The starting design was an antibody Fv modelled against a cupin domain-containing (S)-ureidoglycine aminohydrolase protein from Amnibacterium, lying across several of its strands and the adjoining loops. All structures and effects on binding described here came from structure prediction, not laboratory testing.

Target sequence: MAVWSASSVAIDLEPVGTAEGEQFAGATDLGDFGDGSFGVWTITEGVSTDVEADEVSVILAGRGSVEDLDTGAVVQLTAGTVLRLAAGVRTRWTITEPIRKVYVVR

Starting design: VH: QVQLQQSGPELEKPGASVKISCKASGYDFTASYMNWVKQSHGKSLEWIGLIIVAIRKTSYNQKFRGKATLTVDKSSSTAYMDLLSLTSEDSAVYFCARQRLHGPLLDYWGSGTPVTVSS VL: DIELTQSPAIMSASPGEKVTMTCSASSSKIILHWYQQKSGTSPKRWIYDASNLASGVPGRFSGSGSGNSYSLTISSVEAEDDATYYCQQQSPSSGTFGSGTKVEIK

Folding the sequences together gives this model.
């Protein structure tokens, strides 16, 4: 049996990658879960895009939105939001308060 | 500081196999993906494949299926690529490159491992 | 599989000239990046998500485009810009490089 406090897991932040960007992101992998893994991810205020892996996650803290760039659908992010992200979906994340989420990826 | 340290040059005979290493430091290795890229002398970059480190899930360029095998050792923060059944066409420099989990960019690269297959 | 077509393959420029190169994608459902590679060195991240300069990239570089068509522009080339530039798309399960544009500074 192993236990973590998801709100306090240490995460090393790195810049998302602009010369003038102030947005940072990072994750800490906590271990295997079947053929997948789980961990904690965080991102600071800003706008960035991604191509997603096959993931389920729960937002623990923060505010923002995520847009599916293929469909135009927008989901608001607050504590308690559950995300189901299909592999290969293009997303835009607009973050207004730093997000922290628990994820399971396969 | 993020660093990717690759193993040294290889000289091999046709039909042999080689295993190239890429040791990561300065970040959480398991919370990333590792990509491998081929560059033949005087030619463009070719994407070989990637491994999702946390789950050891691999995806390959179709051209390299059966040629390359990607693995990781999480405890030593090291990614590996095996090249099988070498021919002169496999002579190239091989790079490892980190893909971060957000904003899928190959943001840090190893210095490359030259592989020479004598004919 | 996604294909990226770069043009031109090679170009020459004198210091101070404006240089533009293009990358055409076989799919509009990508996030496109650019890398700089100088002879004998590893590629370096240069521009991410079409237009965002990586840290340390000079402001004379810009990127633009969306969908199937992208470009990289150097507003006033300098000798240090002598390199090959690659466009690239990346996801958690796929990657593709263009064939590169070699810029030779006279």
């Amino acid at each position: 049996m192993a236990v973590w406090s998801a709100s306090s897991v240490a995460i090393d932040l790195e810049p998302v990658g602009t010369a003038e960007g102030e947005q940072f992101a990072g994750a800490t992998d906590l271990g295997d879960f079947g053929d997948g893994s789980f961990g904690v991810w965080t991102i600071t205020e800003g706008v960035s895009t991604d191509v997603e892996a096959d993931e389920v996650s729960v937002i623990l803290a923060g505010r923002g939105s995520v847009e599916d760039l293929d469909t135009g659908a927008v989901v608001q992010l607050t504590a308690g939001t559950v995300l189901r992200l299909a592999a290969g979906v293009r997303t835009r994340w607009t973050i207004t308060e730093p997000i922290r989420k628990v994820y399971v990826v396969r | 500081q993020v660093q990717l340290q690759q193993s040294g040059p290889e000289l091999e005979k046709p039909g042999a196999s080689v295993k190239i290493s890429c040791k990561a430091s300065g970040y959480d290795f398991t919370a990333s993906y590792m990509n491998w890229v081929k560059q033949s002398h005087g030619k463009s970059l070719e994407w070989i494949g990637l491994i999702i480190v946390a789950i050891r899930k691999t995806s390959y360029n179709q051209k390299f299926r059966g040629k390359a095998t990607l693995t990781v050792d999480k405890s030593s923060s090291t990614a590996y690529m095996d090249l099988l059944s070498l021919t002169s066409e496999d002579s190239a420099v091989y790079f490892c490159a980190r893909q971060r989990l957000h904003g899928p960019l190959l943001d840090y690269w190893g210095s490359g491992t030259p592989v020479t297959v004598s004919s | 599989d996604i294909e990226l077509t770069q043009s031109p393959a090679i170009m020459s420029a004198s210091p101070g000239e404006k240089v533009t190169m293009t990358c055409s994608a076989s799919s509009s459902k990508i996030i496109l990046h650019w890398y700089q590679q100088k002879s004998g060195t590893s590629p370096k991240r240069w521009i991410y998500d079409a237009s965002n300069l990586a840290s340390g990239v000079p402001g004379r570089f810009s990127g633009s485009g969306s969908g199937n068509s992208y470009s990289l522009t150097i507003s006033s080339v300098e000798a240090e810009d002598d390199a090959t530039y690659y466009c690239q798309q990346q996801s958690p399960s796929s990657g593709t490089f263009g064939s590169g544009t070699k810029v030779e500074i006279k």

Numbering is sequential along each chain. Binder residues are labelled VH or VL, and unlabelled residues belong to the target. In CDR-H3, VH His102 lay against Trp41, Ile43 and Trp93 and hydrogen-bonded to Ser48 and Asp50, while VH Arg98 formed a salt bridge with Glu14. CDR-H1 faced Ala27 and Asp29, CDR-H2 reached Asp35–Ser37, and VL covered Gly17–Ala19 and Thr49–Ala53. Each mutant was built on and compared with the best design so far, termed the template.

The VH I52R/VL I31F mutant looked like a large improvement in predicted binding. In CDR-H2, VH Ile52 had made no stable contact, whereas the longer arginine reached Val105. In CDR-L1, phenylalanine kept the isoleucine's contacts with Thr49, Asp50, Val51 and Arg90 and added Leu69, plausibly covering this partly nonpolar patch more fully. This comparison could not separate their contributions, and both substitutions entered the template.

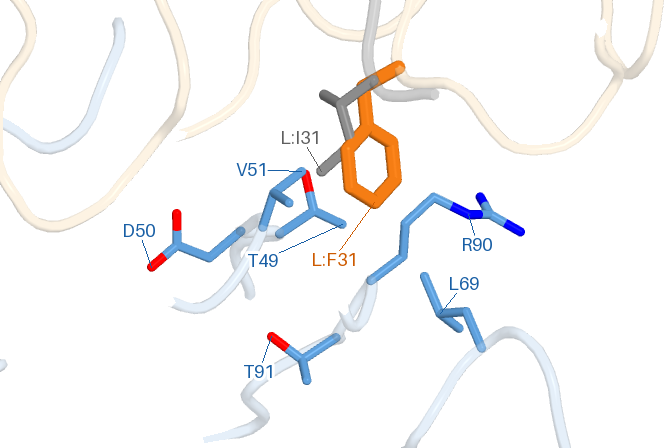
VL I31F beside Thr49, Asp50, Val51, Leu69 and Arg90, with the old side chain in gray, the new one in orange and target residues in blue. In every panel, a dashed line is a polar contact in that particular model; the text counts only contacts that most of the models share.

The predicted affinity conferred by VL F31D/Y48W fell far below that of the template. The aspartate formed a salt bridge with Arg90 but gave up Thr49, Asp50 and Leu69, and it brought negative charge near Asp50. In the framework, VL Tyr48 had lain along Gly17–Ala19 and hydrogen-bonded to the Thr18 backbone; tryptophan retained only Gly17. The salt bridge apparently could not offset these losses.

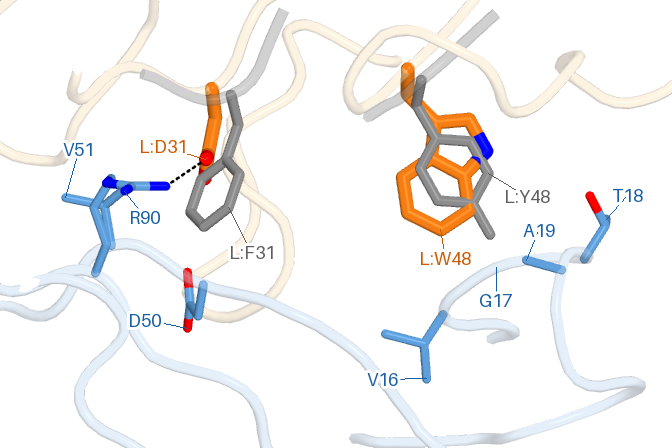
VL F31D and Y48W with Gly17–Ala19, Asp50, Val51 and Arg90.

For VL P92W, the predicted call was weaker binding. The CDR-L3 proline had rested against Val51. Tryptophan kept that contact, reached Ala87 and Gly88, and hydrogen-bonded to the Glu52 backbone. These gains did not explain the decline, although proline may have helped hold the loop's shape.

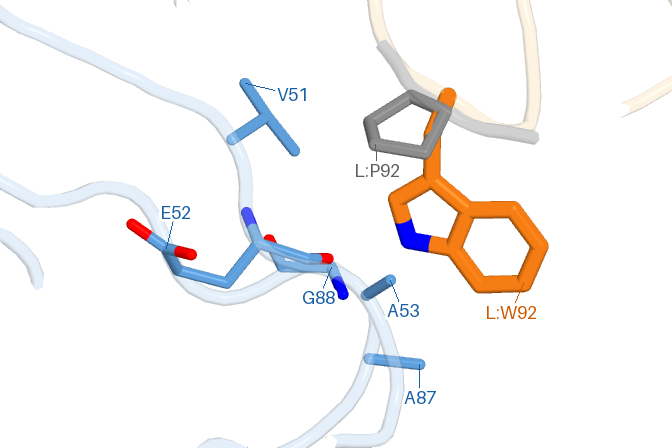
VL P92W with Val51–Ala53, Ala87 and Gly88.

The mutant combining VH I55V/L101E with VL A54R appeared to be a step backward in modelled binding. Shortening VH Ile55 exchanged its Ser37 contact for Val105, while Gly36 and Arg106 were retained. VH Leu101 had only grazed Ala27, Asp50 and Tyr103, and glutamate there sat near Asp50, where like charges may have repelled. VL Arg54 gained a hydrogen bond to the Thr18 backbone, which did not rescue the combination.

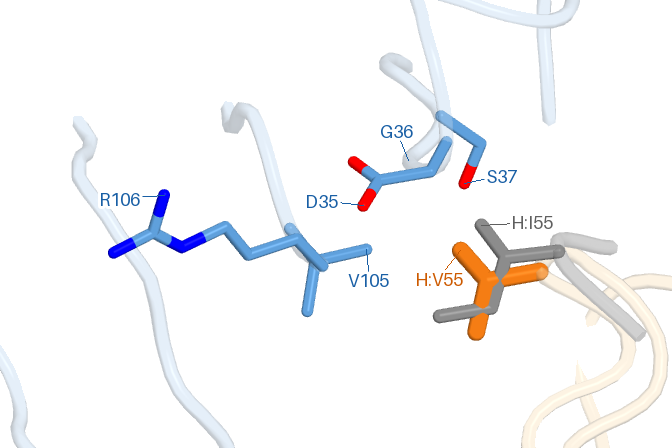
VH I55V with Asp35–Ser37, Val105 and Arg106.

The computed affinity of VH H102Y with VL D49M/A54E trailed the template's by a wide margin. VH His102 had combined nonpolar contacts at Trp41, Ile43 and Trp93 with hydrogen bonds to Ser48 and Asp50. Tyrosine lost all of these and lay against Val16, Ala25 and Gly26 instead, suggesting that the larger ring did not fit the site. VL Met49 still touched Thr49 but lacked the aspartate's hydrogen bond, and VL Glu54 made no lasting contact. Loss of the histidine was the likeliest cause, though it was not tested alone.

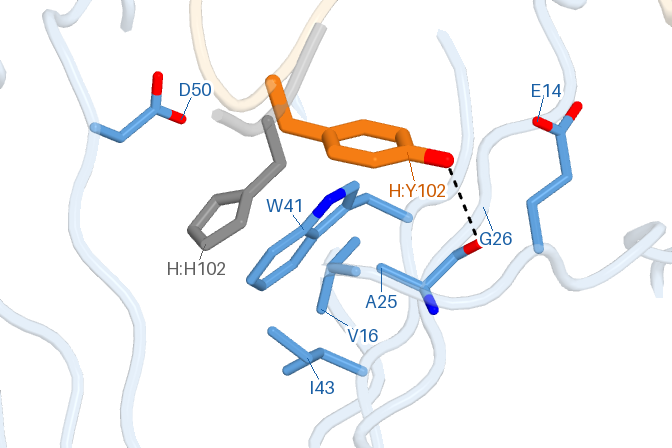
VH H102Y with Val16, Ala25, Gly26, Trp41, Ile43 and Asp50.

VH T30M was predicted to bind better. The CDR-H1 threonine had only brushed Asp29 in the template, whereas methionine lay against it. The longer, flexible side chain probably closed a gap without adding charge. This substitution was carried forward.

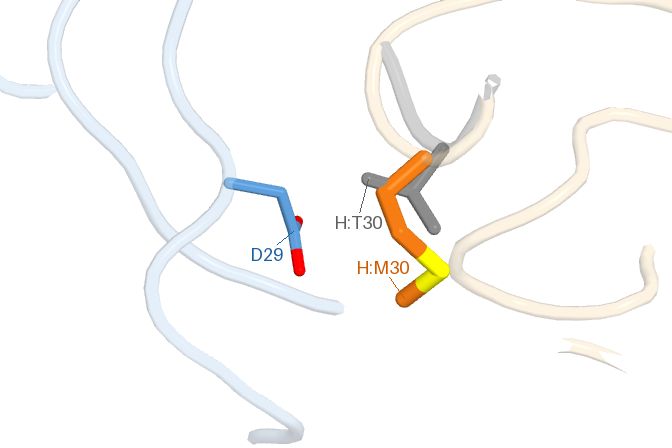
VH T30M beside Asp29.

The mutant pairing VH R100I with VL S28D/I30D looked about neutral for predicted binding. Isoleucine traded the arginine's hydrogen bond to the Pro15 backbone for contact with Glu14. In CDR-L1, both original residues had been at the fringe of Arg90; VL Asp30 formed a salt bridge with it, while VL Asp28 made no stable contact. VH Pro104 and VL Ser91 withdrew from Val51, so gains and losses may have cancelled. The template was retained.

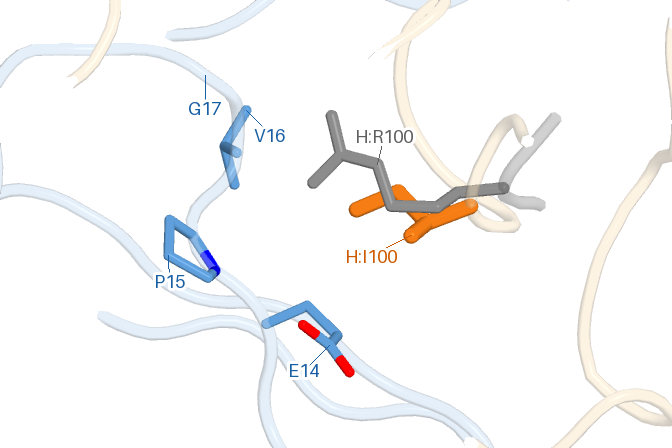
VH R100I with Glu14–Gly17.

The affinity predicted for VH R52V was far lower than the template's. Valine, like the original isoleucine, failed to engage the target, and the Val105 contact disappeared. This single substitution showed that the arginine mattered in the model, probably through its reach and perhaps through its positive charge near an acidic target.

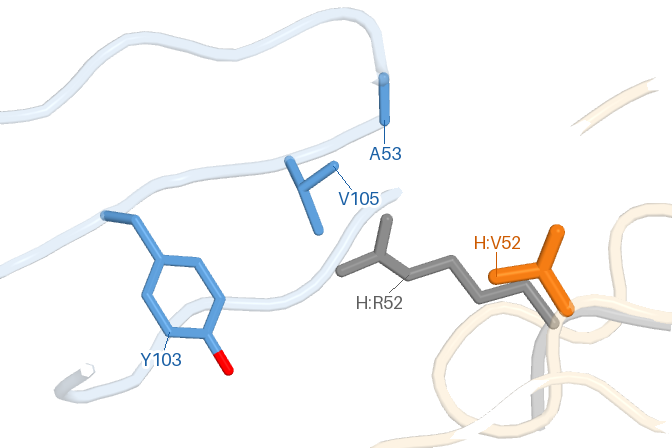
VH R52V with Ala53, Tyr103 and Val105.

For VH P104F with VL K29R/F31L, the prediction was weaker binding. VH Phe104 touched Thr49 and Asp50, where proline had touched Asp50 and Val51. Nearby, VH His102 lost Ile43 and its hydrogen bonds to Ser48 and Asp50, suggesting a disturbed CDR-H3. VL Arg29 preserved the lysine's salt bridge to Asp70 but left Arg90, and the smaller VL Leu31 no longer reached Leu69.

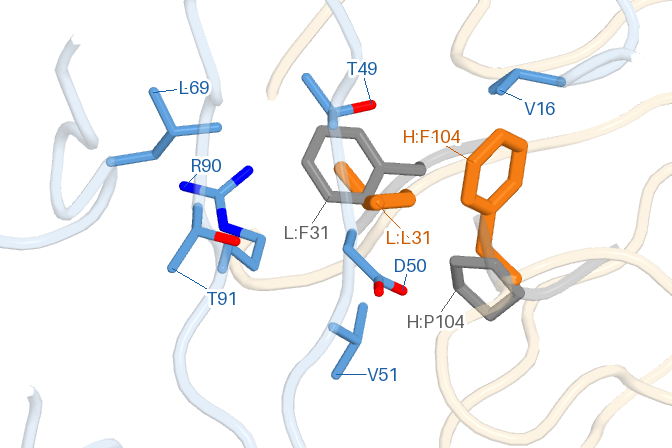
VL F31L and VH P104F with Thr49–Val51, Leu69 and Arg90.

The mutant carrying VH P104K and VL I30T/A54G looked like a large setback in modelled binding. The lysine hydrogen-bonded to Thr49 and touched Asp50, but VH His102 lost the same contacts as in the preceding mutant. The recurrence suggested that proline helped position the histidine. The VL changes were peripheral: threonine remained at the edge of Arg90, and glycine lost a faint contact with Ala19.

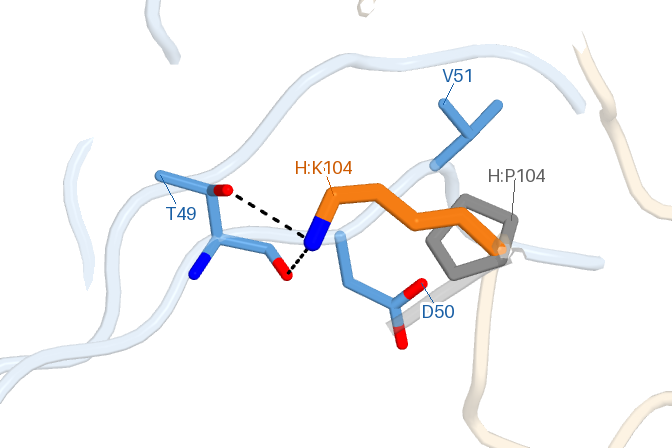
VH P104K with Thr49–Val51.

The affinity computed for VH Y33W/R100P lay well below that of the template. Tryptophan firmed up the tyrosine's marginal contact with Ala53, but proline lost the arginine's hydrogen bond to Pro15 and offered no replacement. VH Arg52 also moved from Val105 to the Arg106 backbone. Either that shift or the constraint proline placed on CDR-H3 could have been responsible.

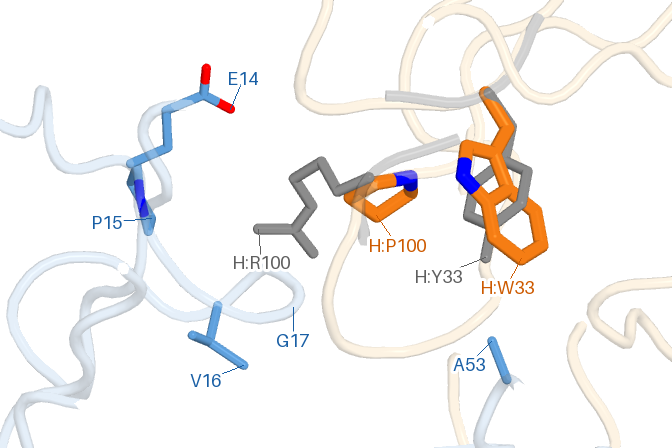
VH R100P and Y33W with Glu14–Gly17 and Ala53.

For VH K57R with VL P92Y, the predicted call was much weaker binding. VH Lys57 had only skirted Arg106, whereas arginine formed a salt bridge with Asp35. The tyrosine extended over Val51–Ala53 and hydrogen-bonded to Asp50 and the Val51 backbone. Elsewhere, VH Met30 lost Asp29, VH Ile55 lost Arg106, and VH His102 lost Ile43. The new interactions seemed to come at the expense of the established fit.

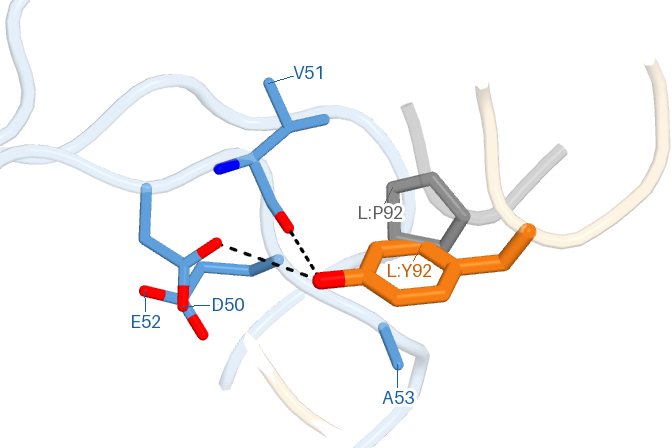
VL P92Y with Asp50–Ala53.

The VH A31P/A54S/R100L mutant looked like an improvement in predicted binding. Proline kept the alanine's contact with Ala27 and may have stiffened CDR-H1. VH Ala54 had been loosely near Asp29, Asp32 and Ser37, and serine supplied a small hydrogen-bonding partner for Ser37. Leucine lay against Glu14 instead of bonding to Pro15. VL Gln90 gained Val51 and VL Pro92 gained Gly88, while VH Gly103 and VH Pro104 lost their contacts around Asp50. No substitution could be credited alone, and all three entered the template.

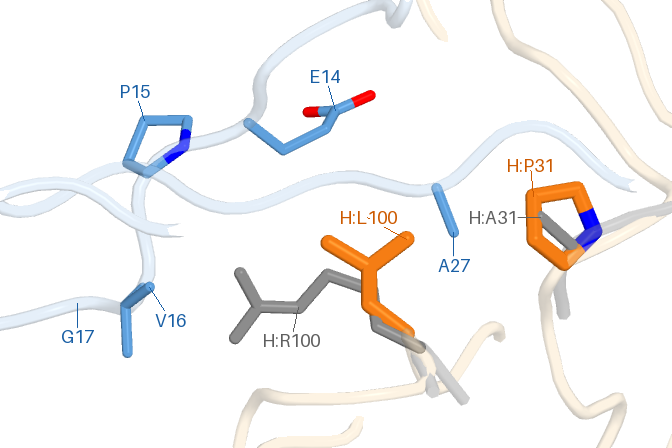
VH R100L and A31P with Glu14–Gly17 and Ala27.

The predicted affinity conferred by VH L100R with VL Y48A roughly equalled the template's. The restored arginine kept the leucine's Glu14 contact and added a salt bridge. Alanine lost the tyrosine's hydrogen bonds to the Gly17 and Thr18 backbone, while VH Leu105 moved against Gly17. The effects may have offset one another, or both positions may have been tolerant. The template was kept.

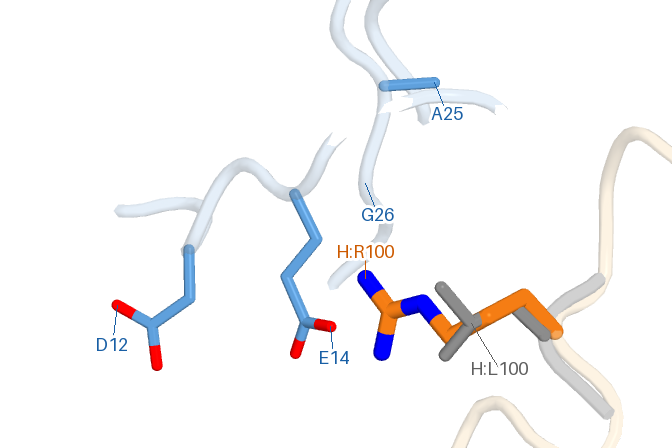
VH L100R with Asp12, Glu14, Ala25 and Gly26.

VH Y33E with VL I30F was predicted to bind worse. Glutamate lost the tyrosine's slight contact with Ala53, and phenylalanine, like isoleucine, only grazed Arg90. These small changes did not account for the result, although added negative charge near an acidic target may have contributed.

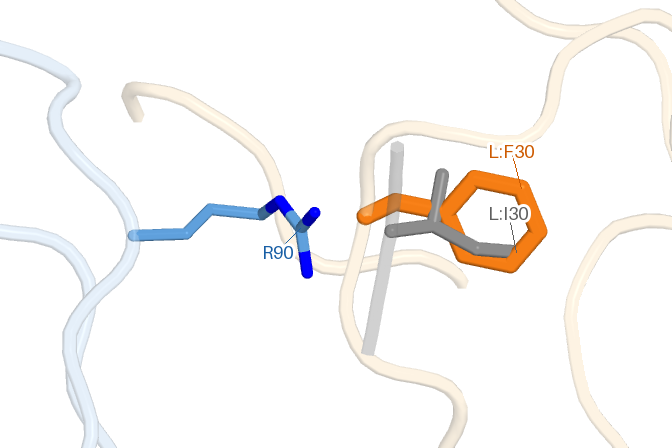
VL I30F beside Arg90.

The VH D28L mutant appeared to be a large step backward in computed binding. The CDR-H1 aspartate had only lightly touched Asp12, Ala27 and Thr28. Leucine lay against Asp12, and its backbone hydrogen-bonded to Glu14. However, VH Ser54 and VH Ile55 both lost Ser37, and VH Arg52 moved from Val105 to Ala53. The new contact may have drawn VH out of register.

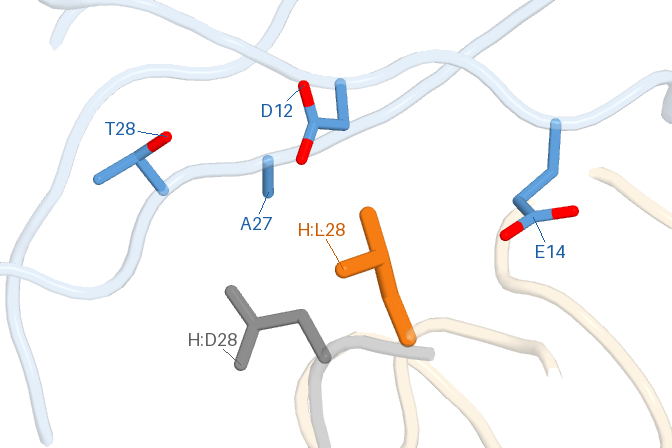
VH D28L with Asp12, Glu14, Ala27 and Thr28.

The modelled affinity of VH S54K/K57Y fell far short of the template's. VH Lys54 replaced the serine's hydrogen bond to Ser37 with salt bridges to Asp29 and Asp32, while VH Tyr57 made no stable contact. VH Met30 lost Asp29, and framework VH Lys74 lost its salt bridge to Asp32. The new lysine thus seemed to compete for partners that were already engaged.

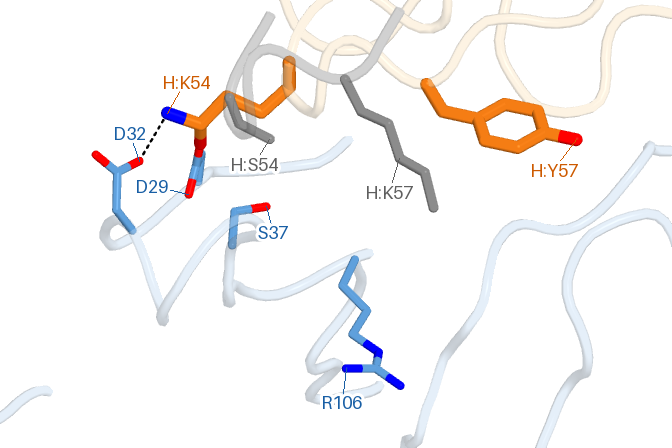
VH S54K and K57Y with Asp29, Asp32, Ser37 and Arg106.

For VH R98S, the prediction was much weaker binding. The short, neutral serine lost the salt bridge to Glu14, and a new hydrogen bond from VH Tyr108 did not compensate. The arginine may also have offset repulsion from VH Asp107, which lay near Glu14 in the starting design.

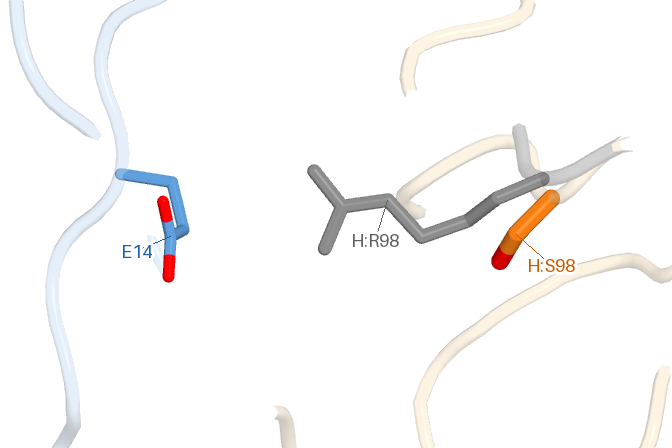
VH R98S beside Glu14.

The best design overall carried VH T30M, A31P, I52R, A54S and R100L together with VL I31F. It was predicted to bind far better than the starting design, with a confidently modelled interface.

Final design: VH: QVQLQQSGPELEKPGASVKISCKASGYDFMPSYMNWVKQSHGKSLEWIGLIRVSIRKTSYNQKFRGKATLTVDKSSSTAYMDLLSLTSEDSAVYFCARQLLHGPLLDYWGSGTPVTVSS VL: DIELTQSPAIMSASPGEKVTMTCSASSSKIFLHWYQQKSGTSPKRWIYDASNLASGVPGRFSGSGSGNSYSLTISSVEAEDDATYYCQQQSPSSGTFGSGTKVEIK

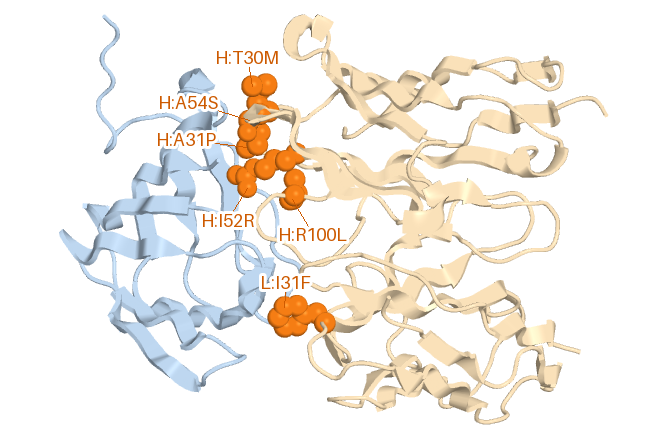
The final complex, with the target in pale blue, the binder in pale orange and side chains that differ from the start as orange spheres.

Overall, the predictions favored arginine at VH 98 to pair with Glu14, arginine at VH 52 to reach Val105, and a long neutral methionine at VH 30 against Asp29. Each was supported by a single substitution. Combined substitutions pointed, less directly, to histidine at VH 102 between the Trp41/Ile43/Trp93 patch and Ser48/Asp50, with proline at VH 104 supporting it. They also favored phenylalanine at VL 31 spanning Val51, Leu69 and Arg90, and a small polar residue at VH 54 beside Ser37, flanked by VH Ile55. VH 100 appeared to accept arginine, leucine or isoleucine.

The predictions disfavored aromatic replacements for VL Pro92, leucine in place of VH Asp28, and shortening of either key arginine. Combinations that put an acidic residue near Asp50 or proline at VH 100 also fared poorly. Although the target was acidic, new salt bridges did not by themselves improve predicted binding; the favored designs filled gaps while keeping VH His102 and the CDR-H2 contacts in place.